# Mutating a minibinder against a bacterial nucleotidyltransferase

The binder covers a largely helical surface on a bacterial nucleotidyltransferase. One target helix displays leucine, isoleucine and aromatic side chains interspersed with charges, and beside it lie a short strand, several loops and a rim of basic residues. The 65-residue minibinder meets this surface with two helices and their flanking loops. All structures here are computed, and every statement about binding is a prediction from a modeled interface, not a measurement.

Target sequence: MPPSIPEFDHNSVLPPHTGDPAQGSTEMSPYRCTTVELCQRFGTSPERRAILRKYLEFRRRLREAGISNGFQWLDGSFVEDIEAQENRPPKDLDLVTFFWGYDLDQVAQAKIAFPAFGGRKIAKKDYFLDHFSVDADVHPLITIEFTRYYGLLFSHNREGVWKGMLRIDLHTESDDVVALDSLAK

Starting binder: RDRRPFFDLKDFKDIVESNNIPDNPEILRRIIDQVTDFFLDGGDSEDDPELLEFIDFLKKLLRSR

Residues numbered up to 65 below are the binder's, and all higher numbers are the target's. Each round mutates the parent, the best design so far.

## Round 1

R29→Y and R30→L alter the binder's second helix. R29 rests on target L104. R30 forms a salt bridge with D135, hydrogen-bonds to the Y102 backbone and lies against L104, D137 and V138.

The pair is predicted to diminish binding, and the parent stays. The mutant cannot be placed reliably on the target. Leucine can make neither of R30's polar bonds, a plausible cause, though Y29 may contribute.

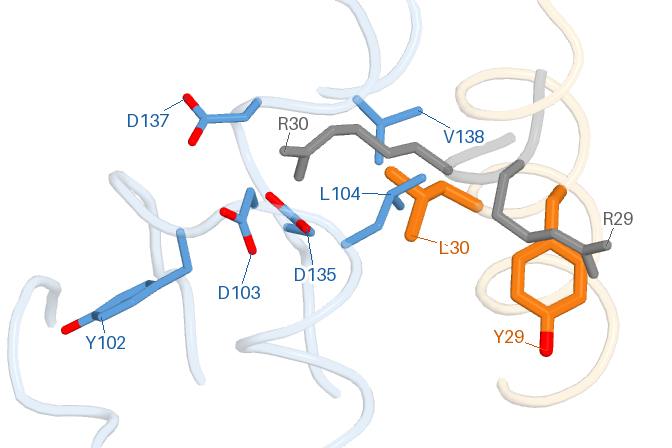
R30→L and R29→Y near target Y102, L104, D135 and V138, with old side chains gray, new ones orange and target residues blue. Throughout, dashed lines are the polar contacts of just the one model drawn; a bond that most other predictions lack is treated as absent in the text.

## Round 2

R3→P changes a loop residue that only grazes target Y149 and L153. F12→L changes a first-helix residue seated on I142 and F146.

Together they are predicted to boost binding greatly, and this design becomes the parent. L12 keeps the same partners, P3 makes no lasting contact, and binder D11 gains a salt bridge to R148. Leucine may fit the hydrophobic patch more comfortably, or proline may steady the loop; the round cannot separate them.

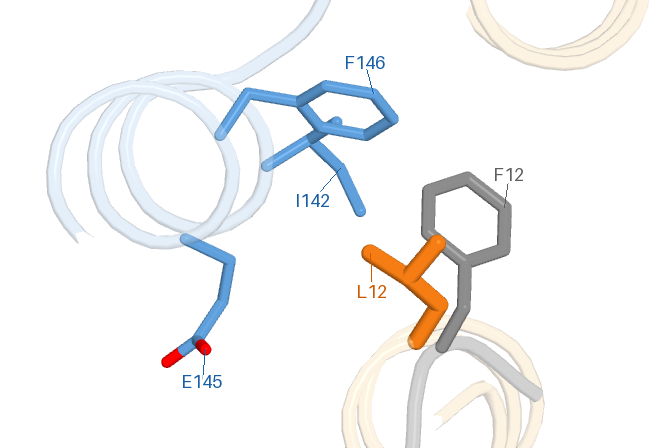
F12→L with target I142, E145 and F146.

## Round 3

R1→L replaces the terminal arginine, which brushes target R158, and L12→Y puts an aromatic ring back over I142 and F146.

Predicted binding diminishes sharply, so both are dropped. L1 reaches L153, F154 and the R120 backbone, and Y12 retains I142 and F146, but the D11–R148 bridge disappears. That bridge is also absent with F12, hinting that a ring here shifts the first helix unfavorably.

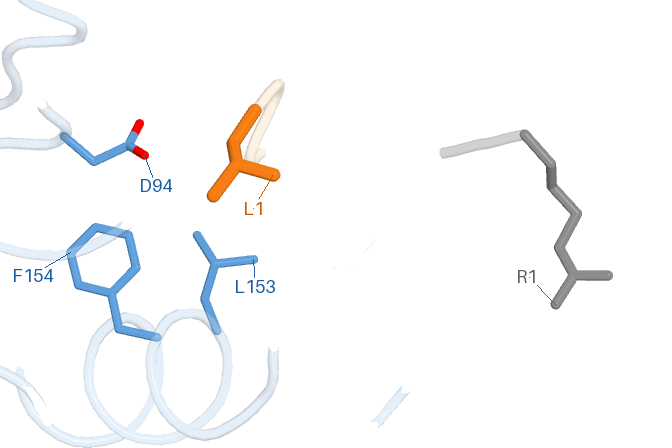
R1→L near target D94, L153 and F154, with the old binder overlaid on the new pose.

## Round 4

R4→Y and F7→R both fall in the N-terminal loop. R4 has no persistent partner in the parent, while F7 lies on target F146 and Y149.

The exchange is predicted to diminish binding and is discarded. Y4 meets L153 and makes a backbone hydrogen bond with Y149, but R7 finds no stable contact. Uncovering the aromatic patch probably costs more than Y4 recovers.

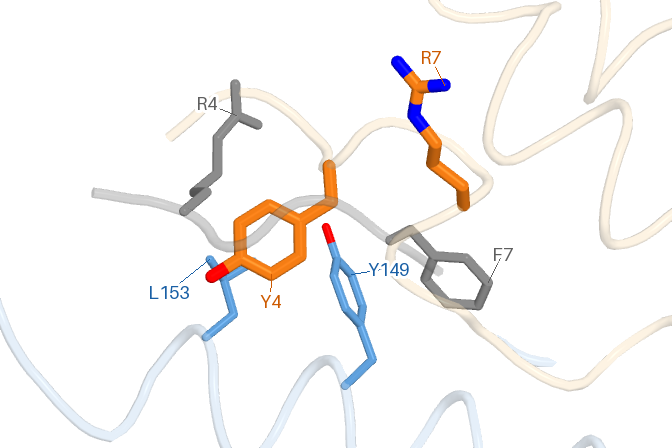
R4→Y and F7→R near target Y149 and L153, with the old binder overlaid on the new pose.

## Round 5

R30→N shortens the residue that links target D135 and the Y102 backbone. E46→K reverses a loop charge with no regular target contact.

A steep drop in binding is predicted, and the parent stands. No dependable pose emerges. Asparagine is polar but lacks arginine's reach and charge, which makes position 30 the likelier cause.

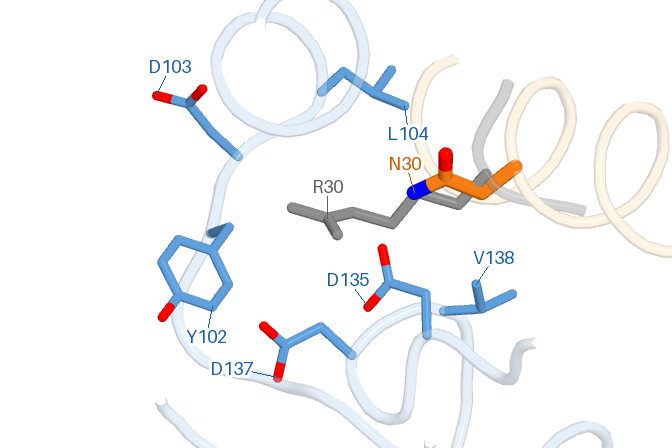
R30→N with target Y102, L104, D135, D137 and V138.

## Round 6

I21→A trims a loop residue that leans on target H139, and D37→N neutralizes the second helix's salt bridge to K111.

These mutations are predicted to diminish binding and are not kept. A21 only skims H139, and N37 hovers near K111, G118, R120 and S133. The D11–R148 bridge and binder I15's contact with E145 also go. Lost packing and lost charge pairing could each matter.

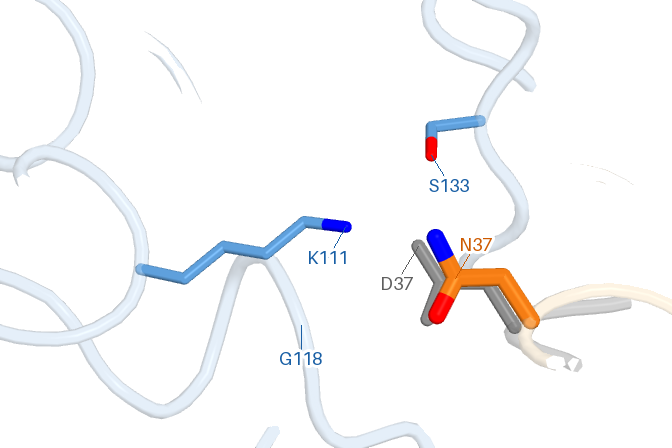
D37→N with target K111, G118 and S133.

## Round 7

R30→Y puts a ring at the arginine's site between target Y102 and D135. F39→Y adds a hydroxyl to a second-helix residue in faint contact with F146.

The model predicts diminished binding, leaving the parent in place. Y30 hydrogen-bonds to the D135 backbone and packs against D135, V138 and I142, while Y39 has no consistent partner. The pose shifts, separating binder L12 from I142, R29 from L104 and I31 from V138. Tyrosine seems to fit only at its neighbors' expense.

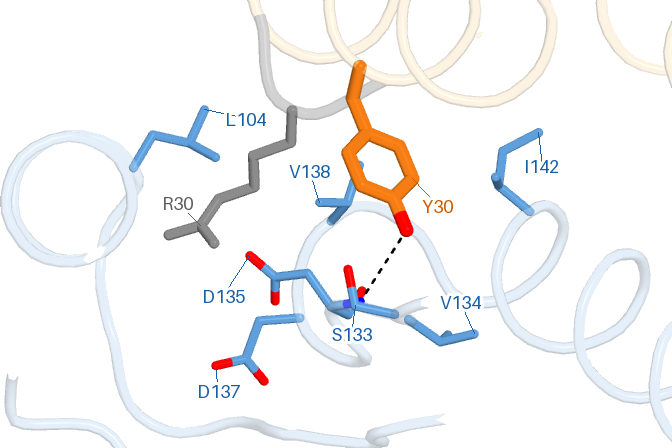
R30→Y with target L104, D135, V138 and I142.

## Round 8

P5→M replaces a loop proline resting on target L153. N20→Q lengthens a loop residue that has no steady partner.

Binding is predicted to diminish, and neither mutation is retained. Q20 reaches L141, but M5 leaves L153. Binder P3 gains a backbone hydrogen bond with Y149, while R4 approaches the like-charged R120 and I15 loses E145. Proline may help hold this loop in a favorable shape.

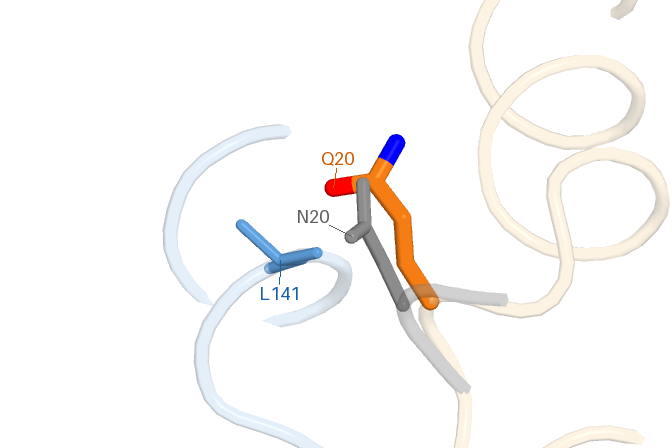
N20→Q with target L141.

## Round 9

D11→N removes a charge that pairs with target R148 but also sits near acidic E145. R29→A shortens the side chain lying on L104.

Predicted binding is essentially unchanged, and the parent is kept. N11 hydrogen-bonds to E145, and A29 hardly reaches L104. Relief from repulsion may offset the lost salt bridge, and position 29 appears not to need arginine.

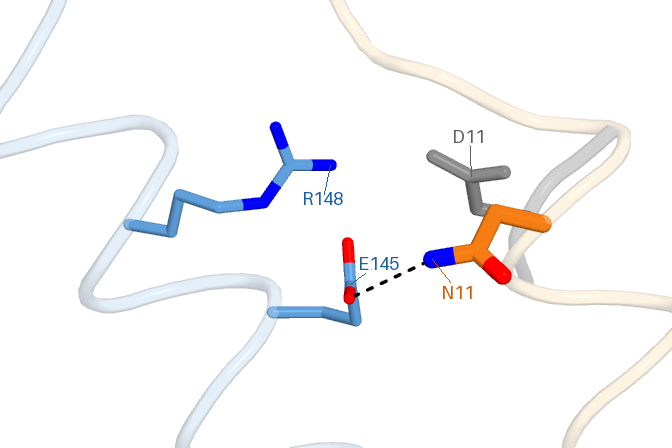
D11→N with target E145 and R148.

## Round 10

I15→V shrinks a first-helix residue that spans target L141, I142 and E145. G42→Q adds a side chain to a loop at the fringe of R120 and K121.

The combination is predicted to diminish binding and is set aside. V15 loses I142, and Q42 only brushes R120, F132 and Y149. Binder D11 loses its bridge to R148, and D41 its hydrogen bond to the R120 backbone. Valine may underfill the patch, and the loop may need glycine's flexibility.

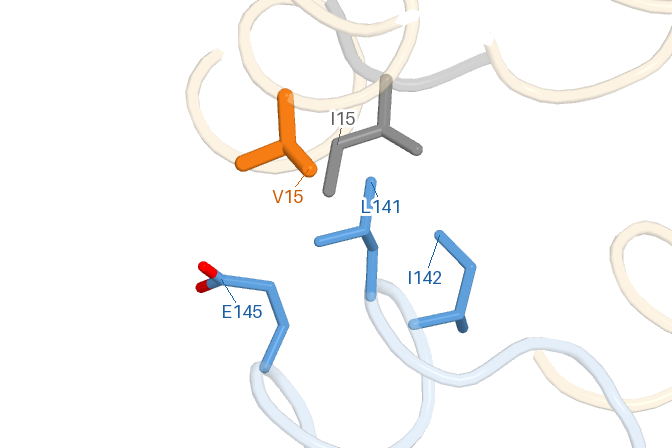
I15→V with target L141, I142 and E145.

## Round 11

E26→Q neutralizes a second-helix residue lying against target L104. R30→F swaps the partner of D135 and Y102 for a nonpolar ring.

This pair is predicted to diminish binding severely, so the parent remains. The complex has no trustworthy pose. Phenylalanine offers nothing to an aspartate or a backbone carbonyl, consistent with the earlier R30 replacements, although Q26 is not tested alone.

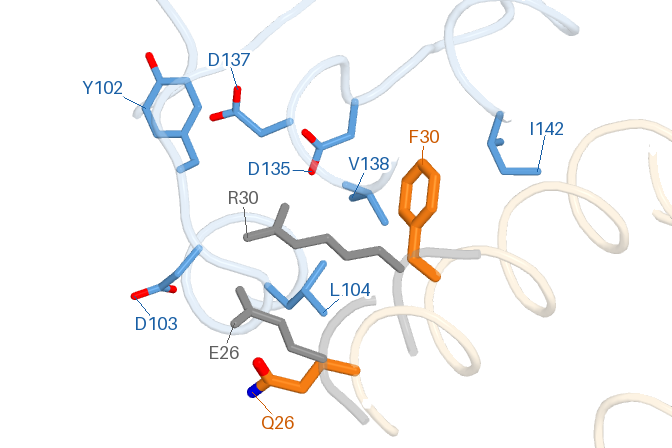
R30→F and E26→Q with target Y102, L104, D135, V138 and I142.

## Round 12

L12→E introduces a charge over target I142 and F146. I27→L changes the branching of a second-helix residue touching H139.

Predicted binding is greatly diminished, and both are dropped. The binder's placement becomes uncertain. Glutamate is the more obvious suspect, since it would bring a negative charge onto a hydrophobic patch next to E145.

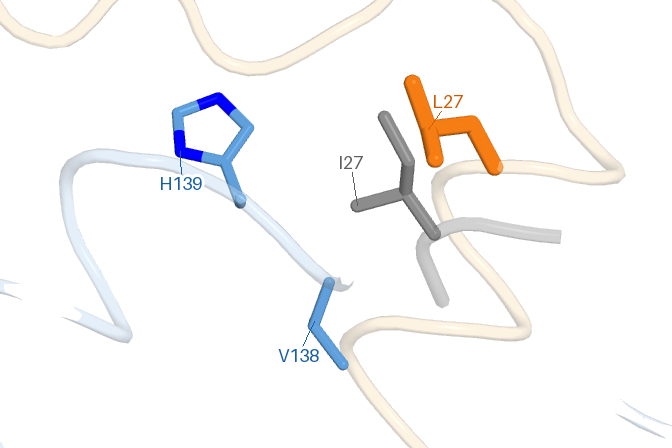
I27→L with target V138 and H139.

## Round 13

I21→L reshapes the contact with target H139, and R30→G removes the side chain that bonds to D135 and Y102.

The mutations are predicted to diminish binding and are not carried forward. L21 keeps H139, but G30 scarcely meets L104 and V138. Binder L12 and I15 both lose I142, and E26 loses L104. R30 probably helps position the whole binder.

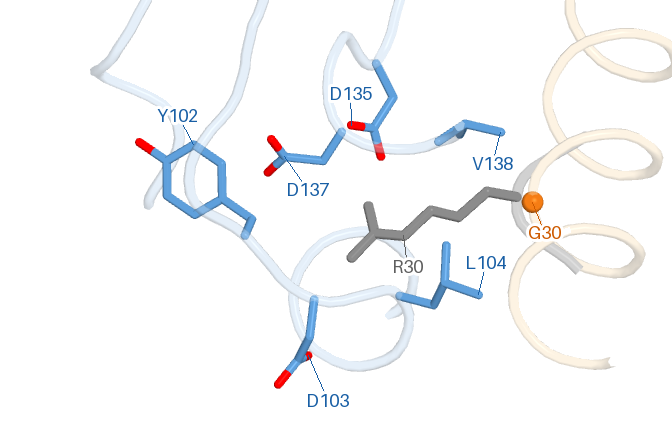
R30→G with target Y102, L104, D135, D137 and V138.

## Round 14

F7→Y adds a hydroxyl to the ring on target F146 and Y149, accompanied by I21→L at H139.

The prediction is for about the same binding, so the parent holds. Y7 trades F146 for packing and a hydrogen bond with E145, and keeps Y149. L21 touches H139 and I142, while binder L12 and I31 lose I142 and D11 loses R148. Gains and losses seem to cancel. The apparent tolerance of L21 points to R30→G as the main cost in round 13.

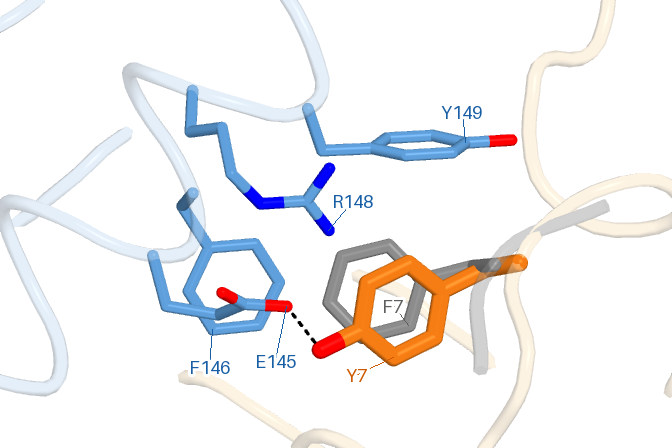
F7→Y with target E145, F146, R148 and Y149.

## Round 15

R29→Q removes a charge beside target L104. F38→N replaces a second-helix ring nestled among F146, Y149 and Y150.

The pair is predicted to boost binding and becomes the new parent. Q29 still rests on L104. N38 lies against F132 and hydrogen-bonds to Y150 and the S133 backbone, while binder D37 gains contact with G118. A small amide may satisfy polar groups beside this aromatic cluster that phenylalanine cannot, though Q29 may share the credit.

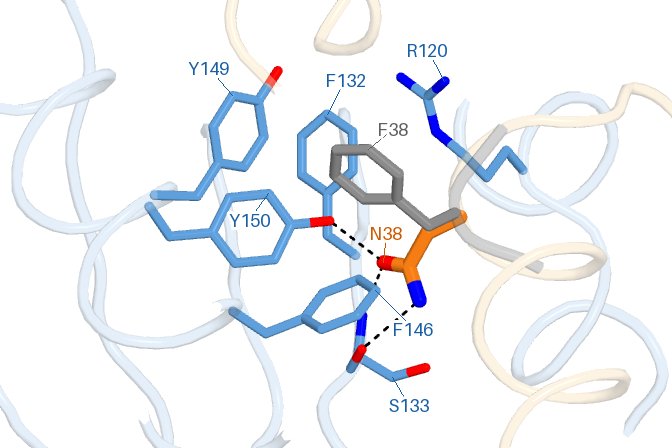
F38→N with target F132, S133, F146, Y149 and Y150.

## Round 16

F7→L makes the contact with target F146 and Y149 aliphatic. D37→P replaces the residue that pairs with K111 and touches G118.

Diminished binding is predicted, and the parent is unchanged. L7 keeps both aromatic partners, whereas P37 makes only glancing contact with K111, G118 and R120. Proline is the likelier problem, since it removes the salt bridge and can distort a helix.

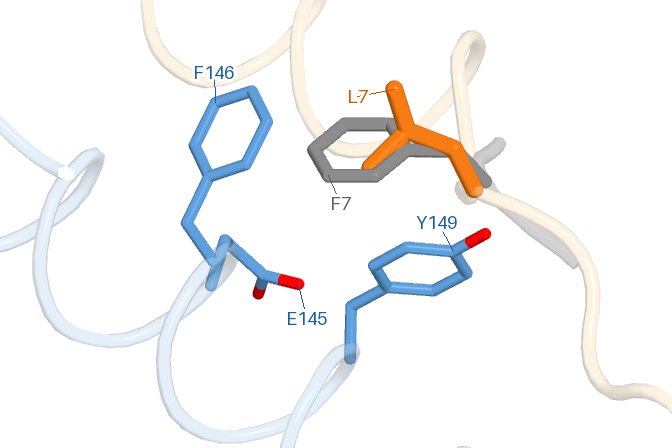
F7→L with target E145, F146 and Y149.

## Round 17

F7→L, over target F146 and Y149, now comes with Q34→I. In the second helix, Q34 lies against V134 and F146 and hydrogen-bonds to the D135 backbone.

These mutations are predicted to boost binding, and both are kept. L7 holds its partners, and I34 packs against D135, V138 and F146. Binder P5 settles on Y149 and L153, and D8 gains a salt bridge to R148. Hydrophobic packing at position 34 may outweigh the lost hydrogen bond, although neither mutation is tested alone.

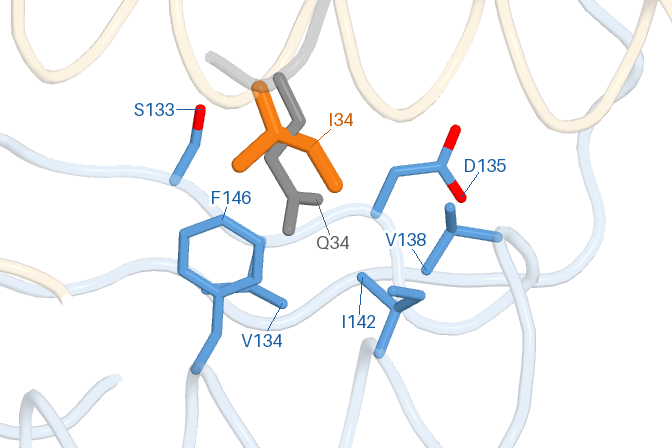
Q34→I with target V134, D135, V138, I142 and F146.

## The final design

The round 17 design is the best overall, carrying R3→P, F7→L, F12→L, R29→Q, Q34→I and F38→N. Its modeled interface is confident, and it is predicted to bind far more strongly than the starting binder.

Final binder: RDPRPFLDLKDLKDIVESNNIPDNPEILQRIIDIVTDNFLDGGDSEDDPELLEFIDFLKKLLRSR

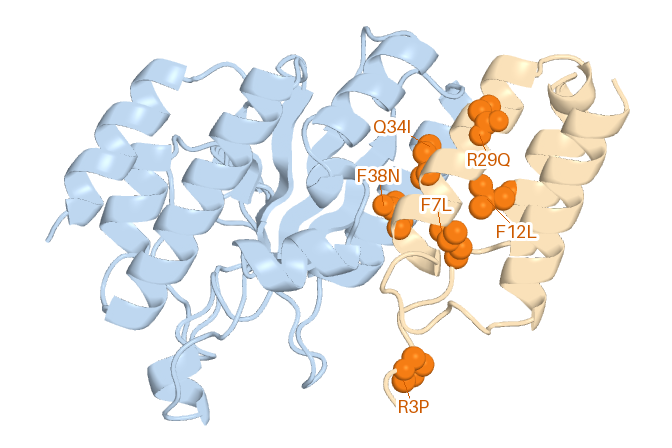
The final complex, with the target pale blue, the binder pale orange and side chains that differ from the start as orange spheres.

## What this target wants

The predictions favor hydrophobic cover for target V138, L141, I142, F146 and Y149, supplied by binder L7, L12, I15, I31 and I34. P5 extends it to L153, and I21 and I27 cover H139. Aromatic rings are not required at positions 7, 12 or 38.

Around that core, the predictions favor well-placed polar groups. The clearest is R30, reaching target D135 and the Y102 backbone: every design that replaces it is predicted to bind less well. D37 pairs with K111, and N38 bonds to S133 and Y150. D8 and D11 face R148, although asparagine appears tolerated at 11.

Since mutations come in pairs, individual preferences remain inferences. With that caveat, the predictions argue against charge at positions 7 and 12, tyrosine at 12, smaller side chains at 15 and 21, and giving up P5, D37 or, above all, R30.